The target is a FaeA-like protein from Pantoea: MKNLAYKIQCEAKWNQLQETEKKPKMKDVMMCLIKRQAEGIMTRDVADECDMSIYAARNWLLKLENNGLLKKEPGRKSCKWFIL

The starting binder is a nanobody (VHH) of 118 residues: EVQLVESGGGVVQPGGSLRLSCAASGFTFRDYDIAWYRQAAGIERELIASINPRGKLHYVDSVKGRFTISRDNSENTMYLQMNSLRAEDTGLYYCALFDEGYGDTLYWGQGTLVTVSS

The predicted pose of the binder on its target:
Amino acid sequence: MKNLAYKIQCEAKWNQLQETEKKPKMKDVMMCLIKRQAEGIMTRDVADECDMSIYAARNWLLKLENNGLLKKEPGRKSCKWFIL
Amino acid sequence: EVQLVESGGGVVQPGGSLRLSCAASGFTFRDYDIAWYRQAAGIERELIASINPRGKLHYVDSVKGRFTISRDNSENTMYLQMNSLRAEDTGLYYCALFDEGYGDTLYWGQGTLVTVSS
Repeated sequence: MKNLAYKIQCEAKWNQLQETEKKPKMKDVMMCLIKRQAEGIMTRDVADECDMSIYAARNWLLKLENNGLLKKEPGRKSCKWFIL
Repeated sequence: EVQLVESGGGVVQPGGSLRLSCAASGFTFRDYDIAWYRQAAGIERELIASINPRGKLHYVDSVKGRFTISRDNSENTMYLQMNSLRAEDTGLYYCALFDEGYGDTLYWGQGTLVTVSS
């Protein structure tokens, strides 16, 4: 049941993006964020779960933040990303 | 203070090879993800290759099979071996380090110029 709820929420957020911003990898990143929305997610966790470099993960997360779909909250050891 | 200095750029003909170096000070490469970016005139810097602390590699499709990222932890130096160079590889090449500690900080070098022309 949680997988279906996450997929529905992901589609809703995906539909808020401009068509020029829609890339296949971005949807994978959005799913990671939604699945962990209660605890937040680190850039490293996105890289590992989506099988990409931490640099690529950072770039996708910044794009989503620029589109108003998530925020970064600084922490002592690392930043966490939270879906809005 | 973290400093990254790129070198090894130059002018080369299509099909040629270059080896870029990135020397680091203020930290030890061993424990960090490190990367190469490039920037052609008039466009944003793009990630082209990275290596994580365990040696896992990532490349963008346009350089796969032609470029090899590596590091020498004893020299605190990262390398980019570039083979089969094309005109489209022309640009300023930057070394980058991602510190996922406080602030998720990305550090850059000053860049080294690679020109591929006949």

The site spans target helix residues Thr43, Arg44, Ile54, Tyr55, Ala56 and Arg58 and the loop from Asp51 to Ser53, with another loop, Pro74 to Cys79, nearby. The binder meets it with framework residues as well as its three variable loops, CDR1 to CDR3. Numbering runs sequentially along each chain and follows no antibody scheme.

All structures and binding effects here are computed predictions, not measurements. Each variant carries one replacement and is compared with its parent, the best design up to that point.

## S50F in CDR2

Suppose the budget covers only variants that improve binding. Does S50F qualify? It doesn't; predicted binding falls sharply.

Binder Ser50 rests against target Tyr55, and with phenylalanine there, no reliable bound arrangement emerges. The ring is probably too large for the space beside the tyrosine. Serine stays.

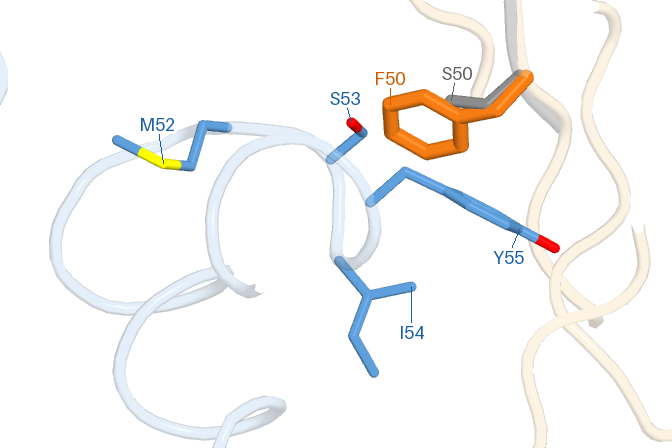
S50F is laid onto the parent's pose near target Met52, Ser53, Ile54 and Tyr55, with the old side chain gray, the new one orange and target residues blue. Throughout, dashed lines are the polar contacts of just the one model drawn; a bond that most other predictions lack is treated as absent in the text.

## A35Y in CDR1

Does A35Y favour binding or disfavour it? The prediction strongly disfavours it.

The methyl group of binder Ala35 also lies against target Tyr55. The variant cannot be placed on the target with confidence, which suggests that the new ring competes for the room Tyr55 needs. Alanine is retained.

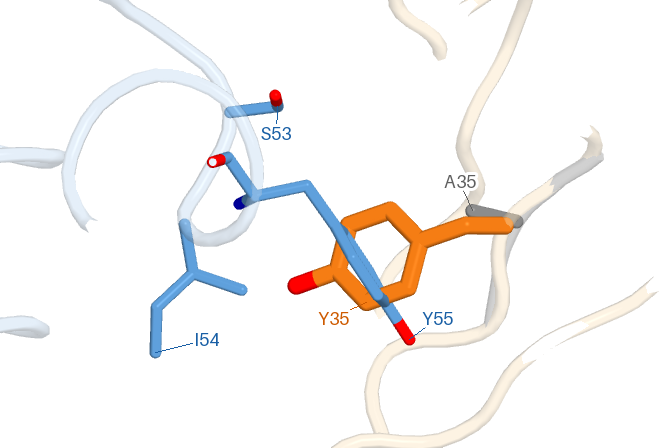
A35Y is overlaid on the parent's pose beside target Ser53, Ile54 and Tyr55.

## D33K in CDR1

What does D33K do to the interaction with the target? It greatly loosens the modelled interaction.

Binder Asp33 forms a salt bridge with target Arg44, touches Ile54 and Tyr55, and shares a backbone hydrogen bond with Tyr55. Lysine yields no convincing complex, plausibly because it brings a longer, positive side chain up to a positive arginine. The parent stands.

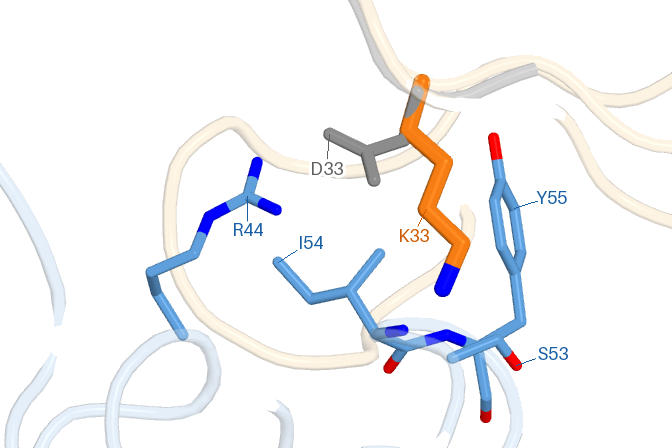
D33K is superimposed on the parent's pose with target Arg44, Ser53, Ile54 and Tyr55.

## Y102R in CDR3

Would one expect the Y102R variant to bind less well than the parent? No; one would expect better binding.

Binder Tyr102 only grazes target Arg76 and Lys77, and the arginine makes no lasting contact with the target. The contacts therefore do not explain the gain. Y102R is carried forward.

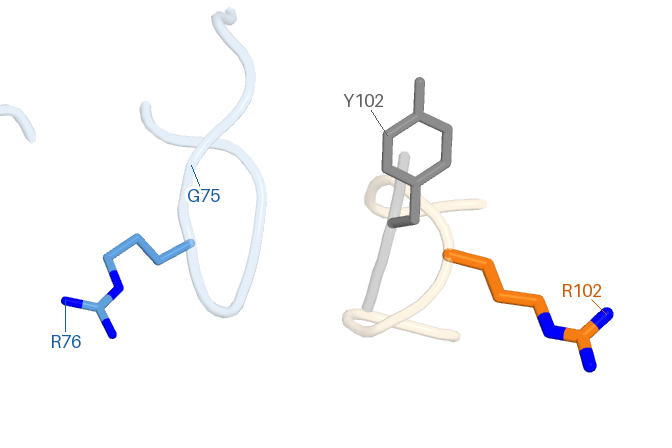
Y102R is shown near target Gly75 and Arg76.

## E100P in CDR3

Does E100P enhance binding to the target? No, it reduces predicted binding.

Binder Glu100 lies against target Arg44 and Ile54 and pairs its charge with the arginine. Proline merely brushes target Lys77, Ser78 and Cys79, while binder Leu47 loses touch with target Ala56. The missing salt bridge is a likely cost, and proline may also constrain the loop awkwardly. Glutamate stays.

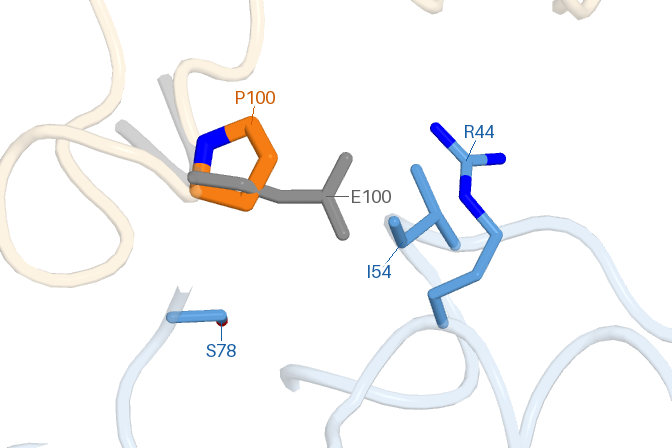
E100P appears with target Arg44, Ile54 and Ser78.

## I34Y in CDR1

Is the I34Y variant worse at binding than the parent? Yes, it is predicted to be worse.

Binder Ile34 scarcely reaches target Tyr55. The variant gains a backbone hydrogen bond to that residue, but binder Phe98 no longer meets target Thr43. Since this side chain usually points into a nanobody's core, a larger one may disturb the binding surface from beneath. The replacement is dropped.

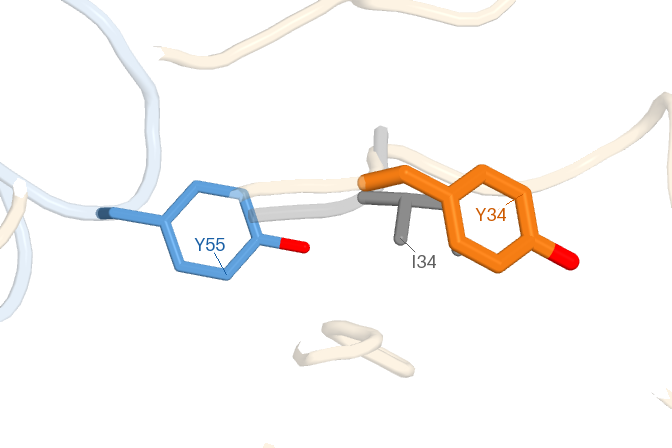
I34Y is shown beside target Tyr55.

## A35L in CDR1

If only improvements are worth funding, does A35L qualify? It doesn't; computed binding drops steeply.

Alanine's contact with target Tyr55 gives way to a complex with no dependable geometry. Leucine often suits an aromatic neighbour, so size, more than polarity, seems to be the difficulty at binder position 35. The parent is unchanged.

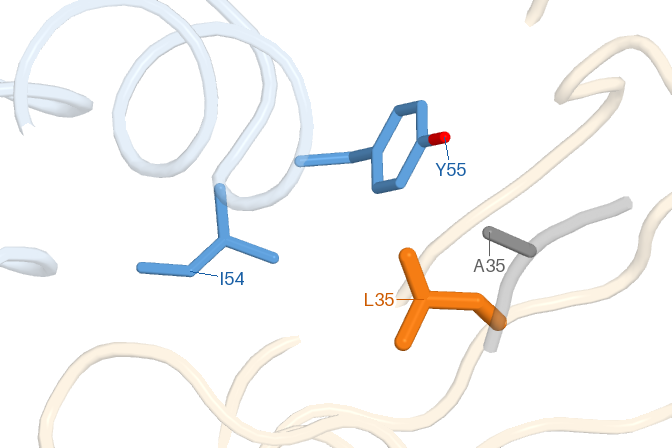
A35L is drawn with target Ile54 and Tyr55.

## D33Y in CDR1

Does D33Y favour or disfavour binding? It heavily disfavours binding in the model.

Tyrosine cannot reproduce the salt bridge from binder Asp33 to target Arg44, and it adds bulk beside target Ile54 and Tyr55. No trustworthy placement results. Lysine and tyrosine both remove the negative charge and enlarge the side chain, so either change could be responsible. Aspartate stays.

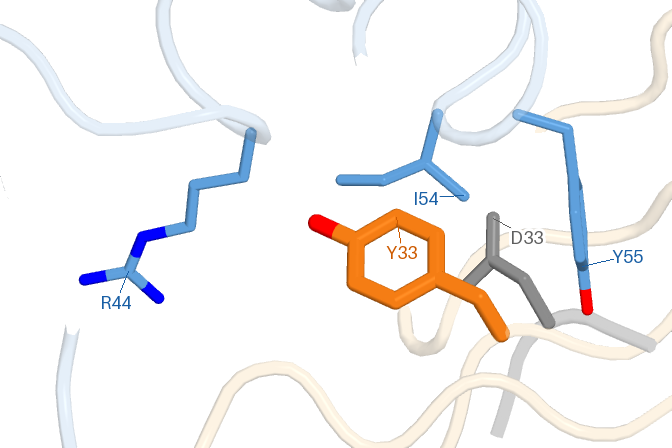
D33Y appears beside target Arg44, Ile54 and Tyr55.

## A35G in CDR1

What does A35G do to the interaction? It is predicted to loosen it.

Glycine makes a backbone hydrogen bond to target Tyr55 but has no methyl group to press against it. Binder Leu47, Phe98 and Leu106 lose their contacts with target Ala56, Thr43 and Arg58, respectively, although binder Arg54 gains a salt bridge to target Asp48. Alanine apparently fills a small space that helps seat the wider interface, and it is kept.

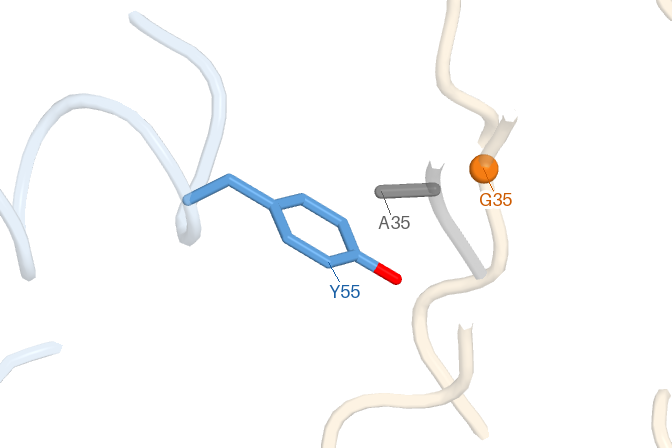
A35G is shown next to target Tyr55.

## I34T in CDR1

Should one anticipate weaker binding from I34T than from the parent? Yes, weaker binding is anticipated.

Isoleucine's faint contact with target Tyr55 becomes a backbone hydrogen bond, and the backbones of binder Gly103 and target Lys77 also bond. However, binder Ala96 loses its backbone hydrogen bond to target Tyr55, and binder Leu47 and Phe98 part from target Ala56 and Thr43. With both a larger and a smaller replacement faring worse, isoleucine's shape may be what supports its neighbours. It remains.

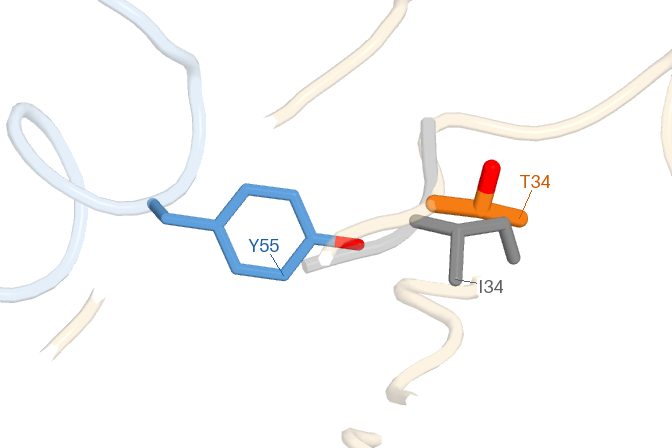
I34T is drawn with target Tyr55.

## A35W in CDR1

Does the A35W variant enhance binding? No, it greatly reduces expected binding.

The largest side chain now occupies the spot where binder Ala35 meets target Tyr55, and no credible bound structure is found. As with tyrosine and leucine, crowding is the likely cause. The variant is set aside.

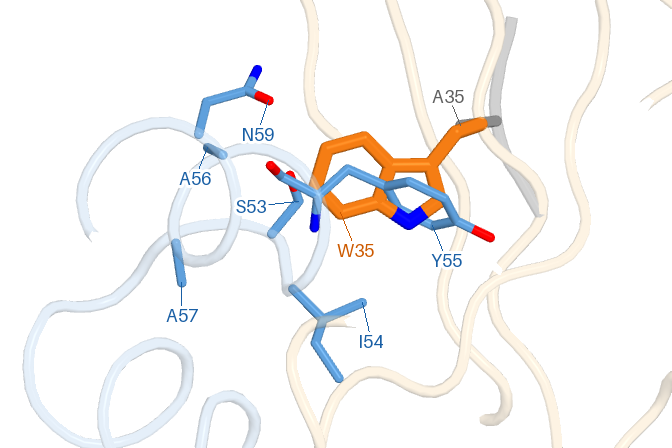
A35W is laid onto the parent's pose among target Ser53, Ile54, Tyr55, Ala56, Ala57 and Asn59.

## L106I in CDR3

Is the L106I variant a worse binder than the parent? No, it is modelled as a better one.

At binder position 106, both leucine and isoleucine lie against target Tyr55 and Arg58. Isoleucine branches closer to the backbone, which might improve the fit or steady the chain, but the unchanged partners offer no clear explanation. L106I joins Y102R in the parent.

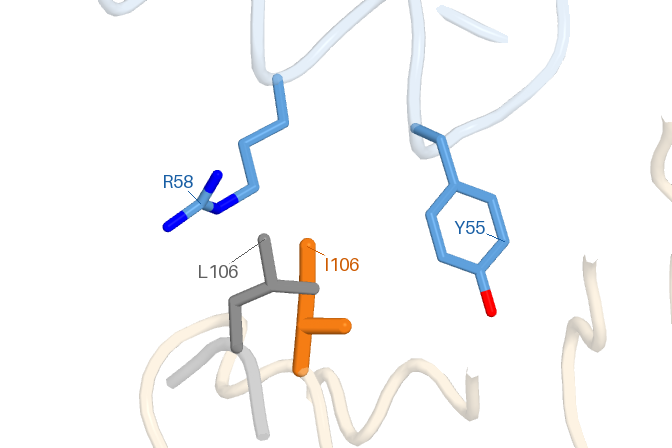
L106I appears with target Tyr55 and Arg58.

## S50I in CDR2

On a budget reserved for improvements, does S50I qualify? It doesn't; predicted binding goes down a long way.

Where binder Ser50 sits against target Tyr55, isoleucine leaves the binder's placement uncertain. Like phenylalanine, it is larger than serine and lacks a hydroxyl, so this position seems to need something small, and perhaps polar. Serine is retained.

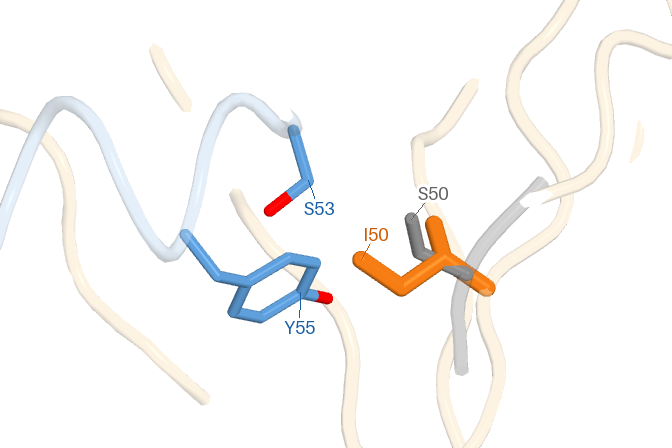
S50I is shown near target Ser53 and Tyr55.

## G101A in CDR3

Is binding favoured or disfavoured by G101A? It is favoured, according to the prediction.

Binder Gly101 hardly meets target Lys77. Alanine nestles against it and forms backbone-to-backbone hydrogen bonds with target Gly75 and Lys77. Binder Glu100 adds a similar bond with target Cys79, and binder Asp104 settles against target Leu62 and Lys72.

In exchange, Asp104 gives up its hydrogen bond to target Thr43, Glu100 loses close packing with target Arg44 while keeping the salt bridge, and binder Ile106 leaves target Tyr55. Alanine is less flexible than glycine and may hold CDR3 in a shape that pairs with the target loop. G101A is carried forward.

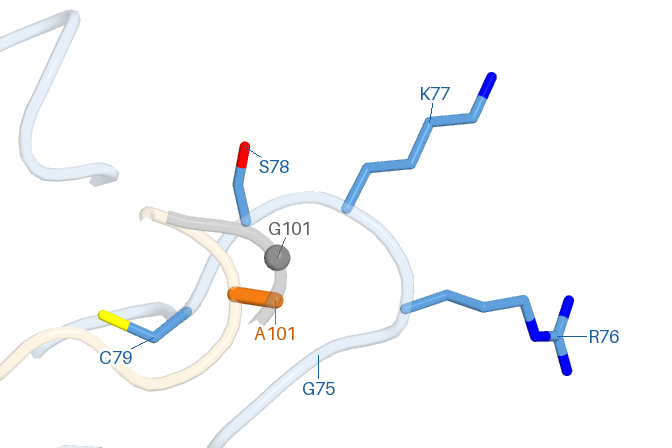
G101A is shown with the old binder laid onto the new pose, beside target Gly75, Arg76, Lys77, Ser78 and Cys79.

## H58Y in CDR2

What does H58Y do to the interaction with the target? Nothing notable; the computed interaction holds.

Either ring at binder position 58 rests on target Met52 and Ser53, suggesting some tolerance here. Binder Asp33 picks up packing against target Tyr55 without evident benefit. The parent keeps histidine.

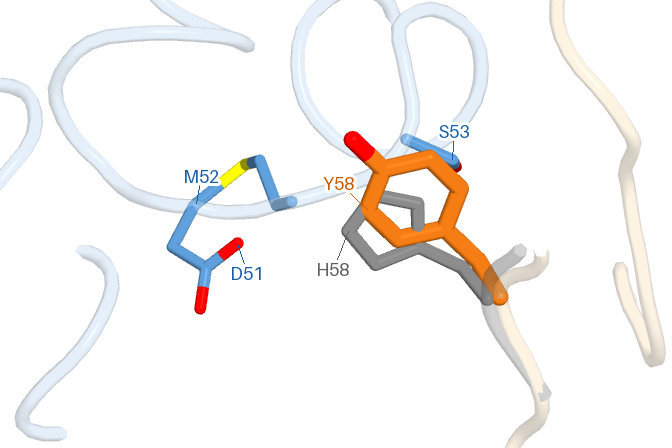
H58Y is drawn with target Asp51, Met52 and Ser53.

## D104M in CDR3

Would one expect D104M to bind less well than the parent? Yes, weaker binding is expected.

Binder Asp104 has a backbone hydrogen bond to target Arg58, touches Leu62 and Lys72, and forms a salt bridge with Lys72. Methionine keeps the hydrogen bond and extends the packing to target Arg58 and Trp81, but cannot pair with the lysine's charge.

Meanwhile, binder Glu100 gains hydrogen bonds and packing with target Thr43, but loses its Arg44 salt bridge, Ile54 contact and Cys79 backbone bond. The added contacts apparently do not repay these losses. Aspartate stays.

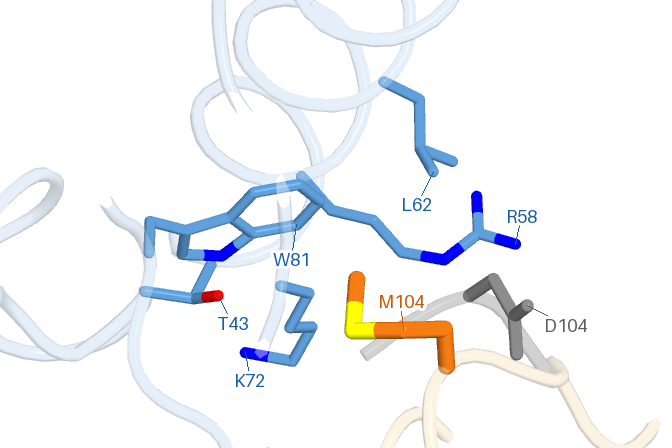
D104M appears among target Thr43, Arg58, Leu62, Lys72 and Trp81.

## The resulting design

The best design combines Y102R, L106I and G101A. It is predicted to bind far better than the start, and its interface is modelled with confidence.

Its sequence is: EVQLVESGGGVVQPGGSLRLSCAASGFTFRDYDIAWYRQAAGIERELIASINPRGKLHYVDSVKGRFTISRDNSENTMYLQMNSLRAEDTGLYYCALFDEARGDTIYWGQGTLVTVSS

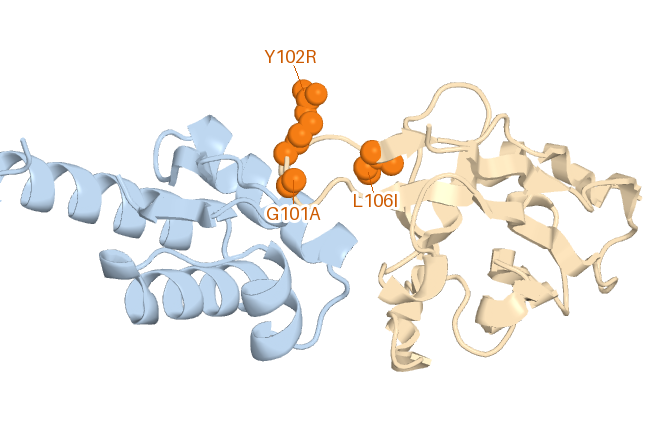
The whole final complex has the target in pale blue and the binder in pale orange, with the side chains from G101A, Y102R and L106I as orange spheres.

## What this target wants

The predictions favour a close-fitting surround for target Tyr55, built from binder Ala35, Tyr37, Leu47 and Phe98, with backbone hydrogen bonds involving Asp33, Ala96 and Phe98. Of the residues tried, alanine suits binder position 35, serine position 50 and isoleucine position 34.

They also favour complementary charges around that centre: binder Asp33 and Glu100 facing target Arg44, and binder Asp104 facing target Lys72. Binder Lys56 pairs with target Asp51, though no variant tests it. In CDR3, the preferred residues are Ala101 against the target loop, Ile106 against target Arg58, and Arg102 for reasons the contacts leave open. Binder position 58 accepts histidine or tyrosine.

Above all, the predictions argue against bulk at binder positions 35 and 50 and against trading Asp33 for a large neutral or positive residue. Smaller but clear predicted costs come from trimming Ala35 to glycine, swapping Ile34 for tyrosine or threonine, or giving up the acids at 100 and 104 for proline and methionine, even when new contacts appear in return.